# Substitutions in a nanobody against a putative pterin-4-alpha-carbinolamine dehydratase

The target was a putative pterin-4-alpha-carbinolamine dehydratase from Hyphomonadaceae.

Target sequence: MMQTLTETEIKTLRALKPGWMLSEDGKSVSAKVEFDDFVEAFGFMTRVAFFAHEQDHHPEWSNVYNRVEILLSTHDADGLTERDMKLAKSIDNLLK

Starting nanobody, numbered sequentially like the target: EVQLVESGGGLVQAGGSLRLSCVASGITISNDDLAWYRQPPGNERDWVATIDRYGTVYADSVKGRFTVSRDNAKNTLYLQMNSLEPEDTATYYCWDHPRWIWGQGTLVTVSS

Backbone model:
């Protein structure tokens, strides 16, 4: 059974690049990332997609030109779990 | 018109302190999710700190040295930067997350 993250764990997640905002209901985090152009934004999304596929945990996200908006949550747990943390850490490593 | 305007940047010696301000006009930023970013010369914009309803979080590189605060009465976001290092040299931007709005930036140069 997947448990939701503690307050301390959520604070750790929020401090990962690119900096994550916690939703009003505390059940999701979002980030907005801006790149030089569309190719850079899509390349980033492609790299994230490999991690999401490997981890079997996928973001809700959108892209308009050089902007990527990302939301992480675990629907089955109605909140944030270690699966969200793991994907967020993968994203953090991509943005170094 | 809607603007975020940063100020307080300048040249400072390593170990010094600066306080940056970001004043909003045309919108009210009270209770918004807000952030500071910085762009070192020749590099990508890099996240520094966030302030929202759940408090503040900081990038590891600035934790313990930088403090974010806001003054809702002045519609202003602050970044107090202490123990500055040459690696902190960058243009600093404030960011209003809900509206996807950047300020114009203020340059901080830290000399050794």
């Amino acid at each position: 059974m997947m448990q939701t993250l503690t307050e301390t764990e959520i604070k750790t997640l929020r401090a990962l690049k690119p900096g994550w905002m916690l939703s009003e209901d505390g059940k999701s985090v979002s980030a907005k990332v801006e790149f030089d152009d569309f190719v850079e934004a899509f390349g980033f999304m492609t790299r994230v997609a490999f991690f999401a596929h490997e981890q079997d945990h996928h973001p809700e996200w959108s892209n308009v030109y050089n902007r990527v908006e990302i939301l992480l949550s675990t629907h089955d747990a109605d909140g944030l779990t270690e699966r969200d943390m793991k994907l967020a850490k993968s994203i953090d490593n991509l943005l170094k | 018109e809607v603007q975020l305007v940063e100020s307080g940047g300048g040249l400072v010696q390593a170990g010094g302190s600066l306080r940056l301000s970001c004043v909003a006009s045309g919108i009210t930023i009270s209770n918004d999710d807000l952030a500071w970013y910085r762009q070192p010369p020749g590099n990508e914009r890099d996240w520094v700190a966030t302030i929202d309803r759940y408090g503040t979080v900081y990038a590891d590189s600035v934790k313990g040295r930088f403090t974010v605060s806001r003054d809702n009465a002045k519609n202003t976001l602050y970044l107090q930067m202490n123990s500055l290092e040459p690696e902190d040299t960058a243009t600093y931007y404030c960011w209003d997350h809900p509206r996807w709005i950047w300020g114009q930036g203020t340059l901080v140069t830290v000399s050794s």

Every structure and effect on binding described here came from computation, not from experiment.

## 1. T50F

T50F, in the nanobody's CDR2, was predicted to impair binding. Threonine had rested against target loop residue M21, and phenylalanine reached R14 and W20 as well, while binder H97 lost contact with target A31. The ring touched more of the target but may have crowded the interface. The starting design remained the incumbent.

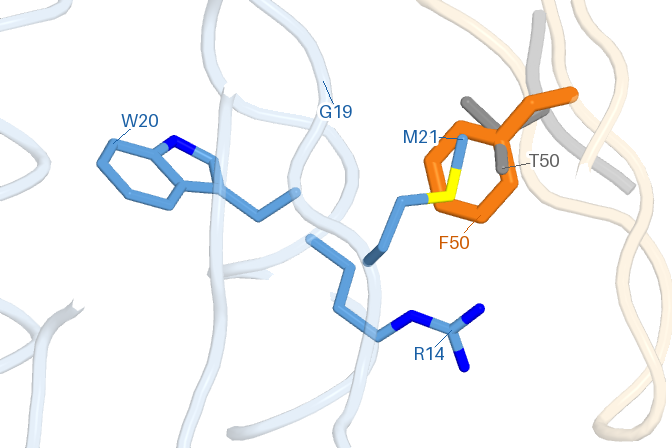
T50F beside target R14, G19, W20 and M21, with the old side chain gray, the new one orange and target residues blue. Only one of the repeated predictions is pictured each time, with dashes for its possible hydrogen bonds; the text goes by what most predictions agree on, which may be fewer bonds.

## 2. W100F

The CDR3 mutant W100F was far less likely to bind, by the model, and was dropped. Tryptophan had lain against target strand residues K32, V33 and R67, whereas the mutant could not be placed reliably. The smaller phenyl ring probably covered this surface less well than the indole.

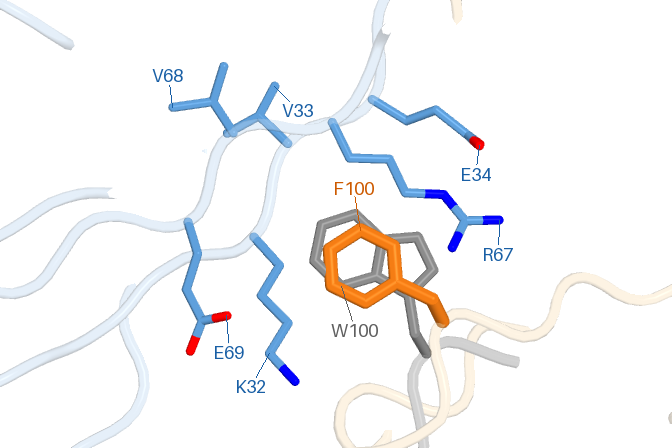
W100F with target K32, V33, E34, R67 and E69.

## 3. T50A

T50A left predicted binding about the same. Alanine kept the contact with target M21, although binder Y54 lost a hydrogen bond to the backbone of target S23. Threonine's hydroxyl and branching thus seemed dispensable, but the incumbent stood.

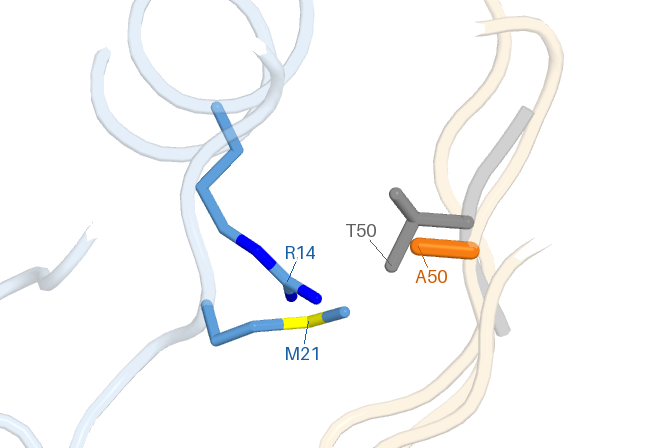
T50A next to target R14 and M21.

## 4. Y54K/A59T

The CDR2 double mutant Y54K/A59T was expected to be a stronger binder and became the incumbent. Tyrosine had touched target L22 and hydrogen-bonded to the backbone of S23 and E24. Lysine kept the L22 contact and the bond to E24, and also lay against that glutamate, whose charge plausibly suited it. T59 grazed target A15 and K17, where alanine had made no lasting contact. Binder H97 meanwhile lost its links to target S30 and A31. Neither substitution was tested alone, so neither could take the credit.

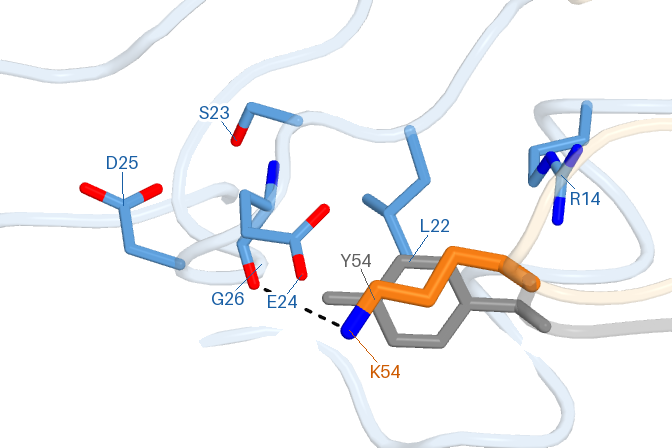
Y54K at the target loop containing L22, S23 and E24.

## 5. G55W

G55W, also in CDR2, was expected to hurt binding severely and was not kept. Glycine had only brushed target R14. Tryptophan reached E7, K11 and L22, but binder K54 lost its own contact with L22, and a salt bridge between framework D46 and target K17 disappeared. The indole may have displaced its neighbors, or the loop may have needed glycine's backbone freedom.

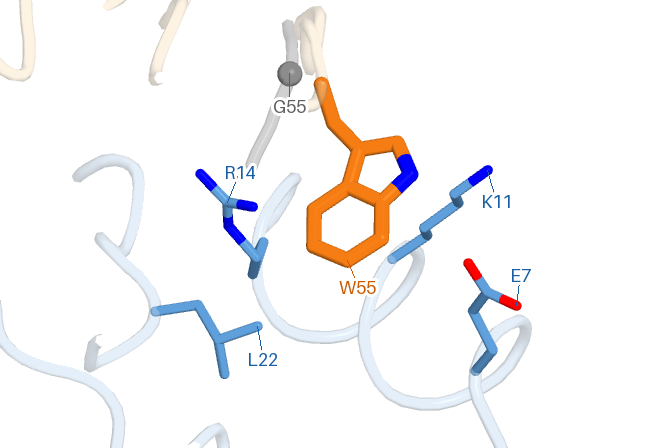
G55W among target E7, K11, R14 and L22.

## 6. H97Q

H97Q, in CDR3, was predicted to improve binding and was carried forward. Like histidine, glutamine touched target M21 and K32 and made a backbone hydrogen bond to K32. The gains lay elsewhere: framework W47 hydrogen-bonded to the backbone of target P18, and the binder's K54 backbone to target R14. The flexible side chain perhaps let the nanobody settle more comfortably.

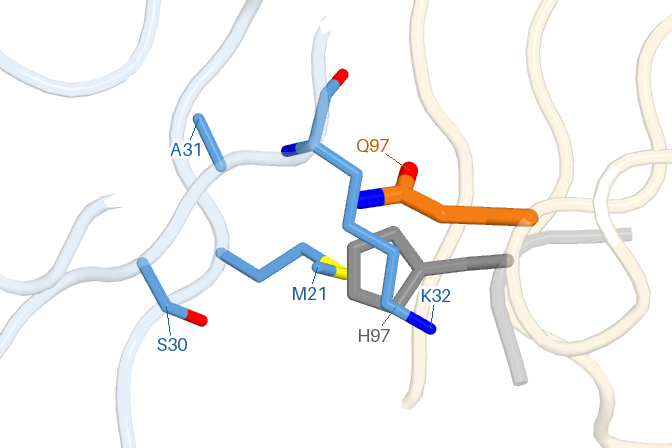
H97Q with target M21, S30, A31 and K32.

## 7. T50I

The mutant T50I was expected to be a weaker binder than the incumbent, which stayed. Threonine now only skimmed target G19, whereas isoleucine pressed against G19 and M21. Binder D52 and R53 gained contacts with target L22 and E24, but D46 and W47 lost their hold on K17, and W47 its bond to P18. Added bulk seemed to pry the framework from the target loop.

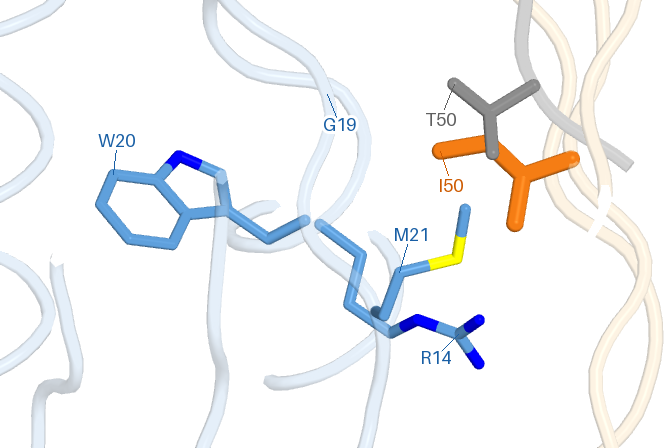
T50I near target R14, G19, W20 and M21.

## 8. D52N

By the model, the CDR2 substitution D52N made binding far less likely, and it was discarded. Aspartate had formed a salt bridge with R14 on the target helix, and the mutant yielded no dependable complex. Because asparagine is nearly the same shape but neutral, the result pointed to the charge.

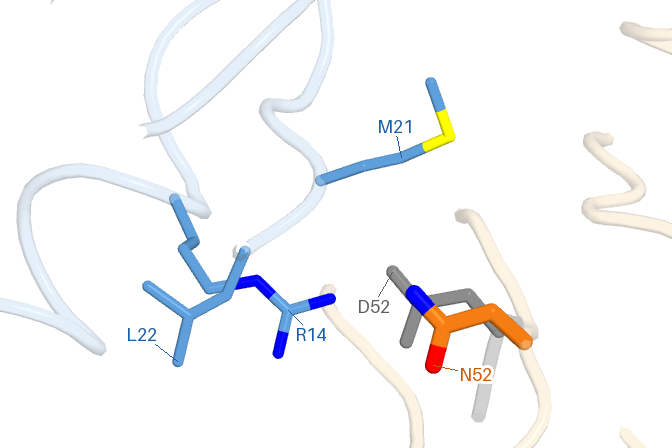
D52N laid onto the earlier design's pose, with target R14, M21 and L22.

## 9. Y58I

Y58I was expected neither to help nor to hurt appreciably, and the incumbent was retained. Both side chains made only glancing contact with target A15, so the aromatic ring at this peripheral CDR2 position apparently contributed little.

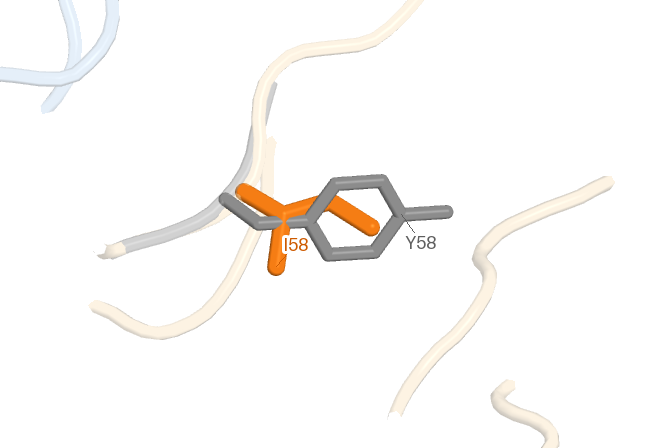
Y58I, with no target residue close enough to be drawn.

## 10. Q97E

Predicted binding was essentially unchanged by Q97E, which was not adopted. Glutamate kept glutamine's contacts with target M21 and K32, including the backbone hydrogen bond, but formed no salt bridge with the lysine. Binder D52 gained a bond to the backbone of target L22, while the W47 and K54 bonds that had arrived with H97Q vanished. Those bonds alone therefore seemed unlikely to explain glutamine's advantage over histidine.

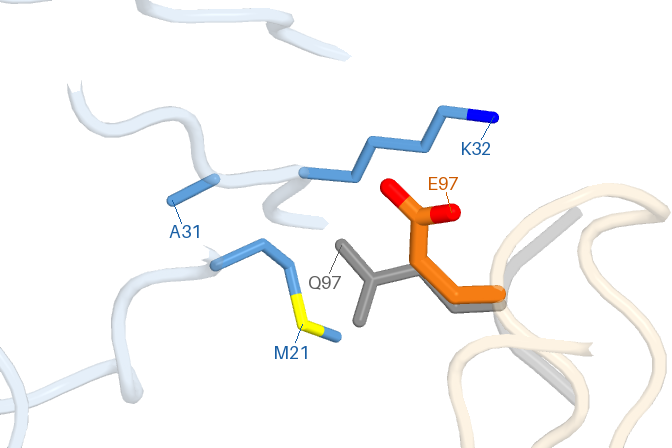
Q97E alongside target M21, A31 and K32.

## 11. R53H/Y58R

Together, the CDR2 substitutions R53H/Y58R were predicted to impair binding greatly, and both were rejected. R53 had formed a salt bridge with target E24, and Y58 had just reached A15. The mutant had no convincing placement. Shorter, mostly neutral histidine may have forfeited the bridge, or R58 may have been repelled by the basic target helix; the two effects could not be separated.

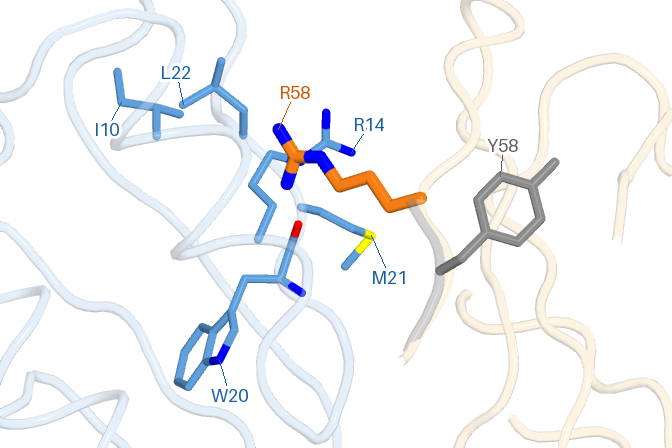
Y58R laid onto the earlier design's pose, with target I10, R14, W20, M21 and L22.

## 12. D33E

D33E, in CDR1, was expected to help, and this mutant became the incumbent. Both acids lay against target M21. Binder D52 gained a hydrogen bond to the backbone of target L22, and K54 lost its backbone bond to R14. Glutamate's extra methylene might have fitted the methionine better, but the contacts gave no clear explanation.

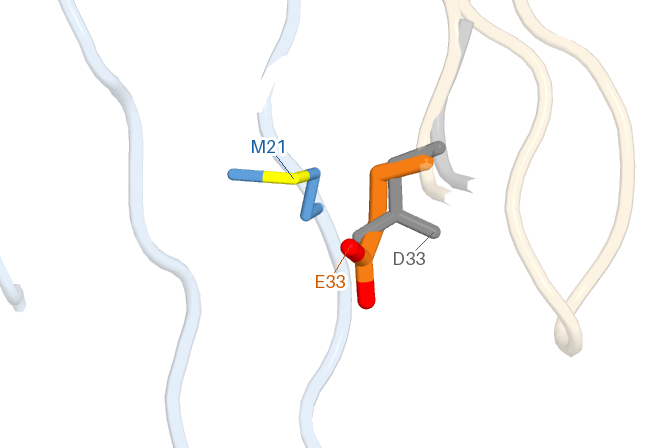
D33E beside target M21.

## 13. D52W

D52W was expected to be a much weaker binder and was set aside. Aspartate had engaged both target R14 and the L22 backbone, and with tryptophan no trustworthy complex emerged. Bulk may have contributed, but loss of the negative charge was the feature shared with D52N.

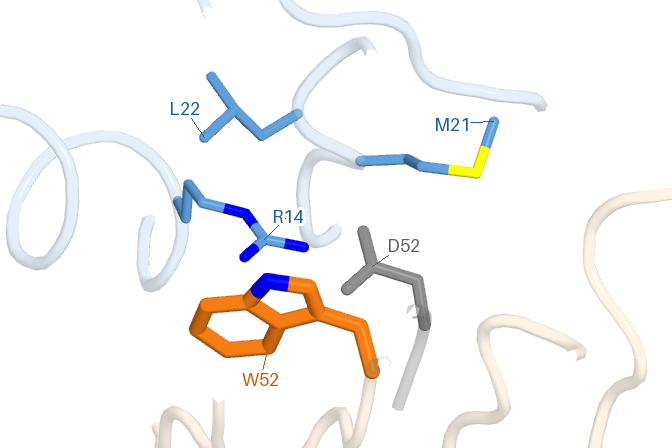
D52W with target R14, M21 and L22.

## 14. V57Y

In CDR2, V57Y was predicted to impair binding sharply, leaving the incumbent in place. Valine had nestled against target helix residues R14 and A15. Tyrosine touched and hydrogen-bonded to R14 but no longer met A15. Binder K54 and Q97 gained contacts, yet the D46 salt bridge and the W47 and D52 hydrogen bonds to the target loop were lost. The long ring probably shifted the nanobody at a site better suited to a compact side chain.

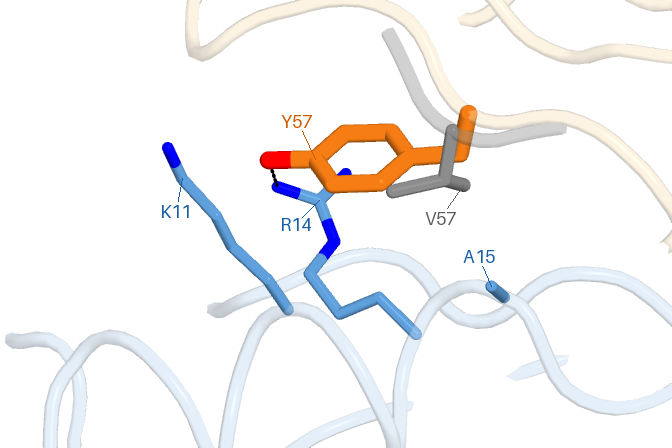
V57Y against target K11, R14 and A15.

## 15. T50R

The T50R mutant was less likely to bind, by the model, and was not retained. Threonine had lightly touched target P18, G19 and M21. Arginine lay along G19, W20 and M21 and hydrogen-bonded to the G19 backbone. Despite gains at binder K54 and Q97, W47 and D52 lost their bonds to the target loop, and Q97 left M21. As with phenylalanine and isoleucine, a larger side chain seemed to gain contacts at other residues' expense.

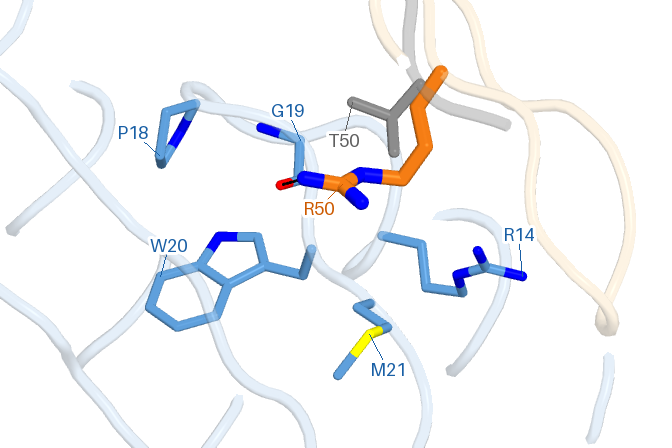
T50R with target R14, P18, G19, W20 and M21.

## 16. E33D/W100L

E33D/W100L was expected to hurt binding badly and was not adopted. Binder E33 had touched target M21, and W100 had spanned K32, V33, E34, R67 and E69. The mutant could not be positioned with confidence. Since earlier designs had tolerated D33 and W100F had also lost its placement, removal of the indole was the likelier cause, although W100L was not isolated.

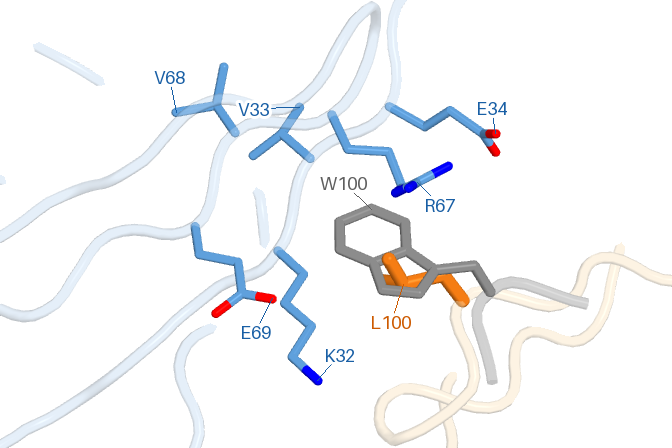
W100L facing target K32, V33, E34, R67 and E69.

## What the predictions favored

The best design carried D33E/Y54K/A59T/H97Q. Its interface was modelled with confidence, and it was expected to be a much stronger binder than the starting nanobody.

Final sequence: EVQLVESGGGLVQAGGSLRLSCVASGITISNDELAWYRQPPGNERDWVATIDRKGTVYTDSVKGRFTVSRDNAKNTLYLQMNSLEPEDTATYYCWDQPRWIWGQGTLVTVSS

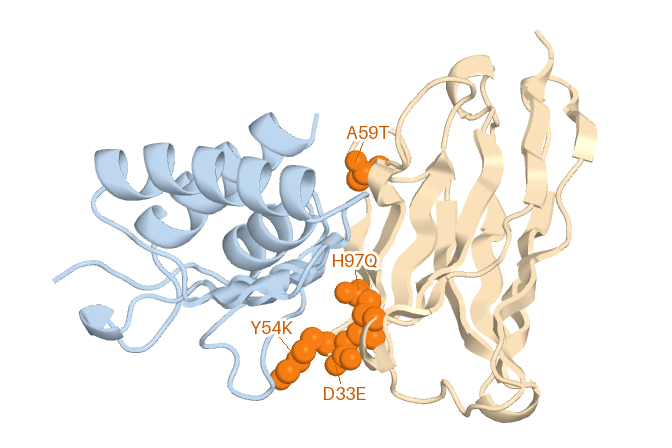
The whole final complex, with the target pale blue, the binder pale orange and side chains that differ from the start as orange spheres.

Along the target's helix and adjoining loop, the predictions favored complementary charges. The clearest need was an acid at binder position 52, facing target R14. Binder R53 and D46 paired with target E24 and K17, and framework W47 covered A15 and K17 to G19, though none of these was varied alone. K54, also beside E24, was favored in combination with T59.

On the target's strands, the preference was for tryptophan at binder position 100, accompanied by the untested W95 against K32 and W102 bonded to E34. Around target M21, glutamate was preferred to aspartate at binder position 33, and glutamine or glutamate served at 97.

The predictions argued against removing the charge of D52, shrinking W100, or adding bulk where the binder had small residues. Position 50 suited threonine or alanine, 55 glycine and 57 valine. Larger side chains at these sites made new contacts of their own, but each disrupted others and lowered predicted binding.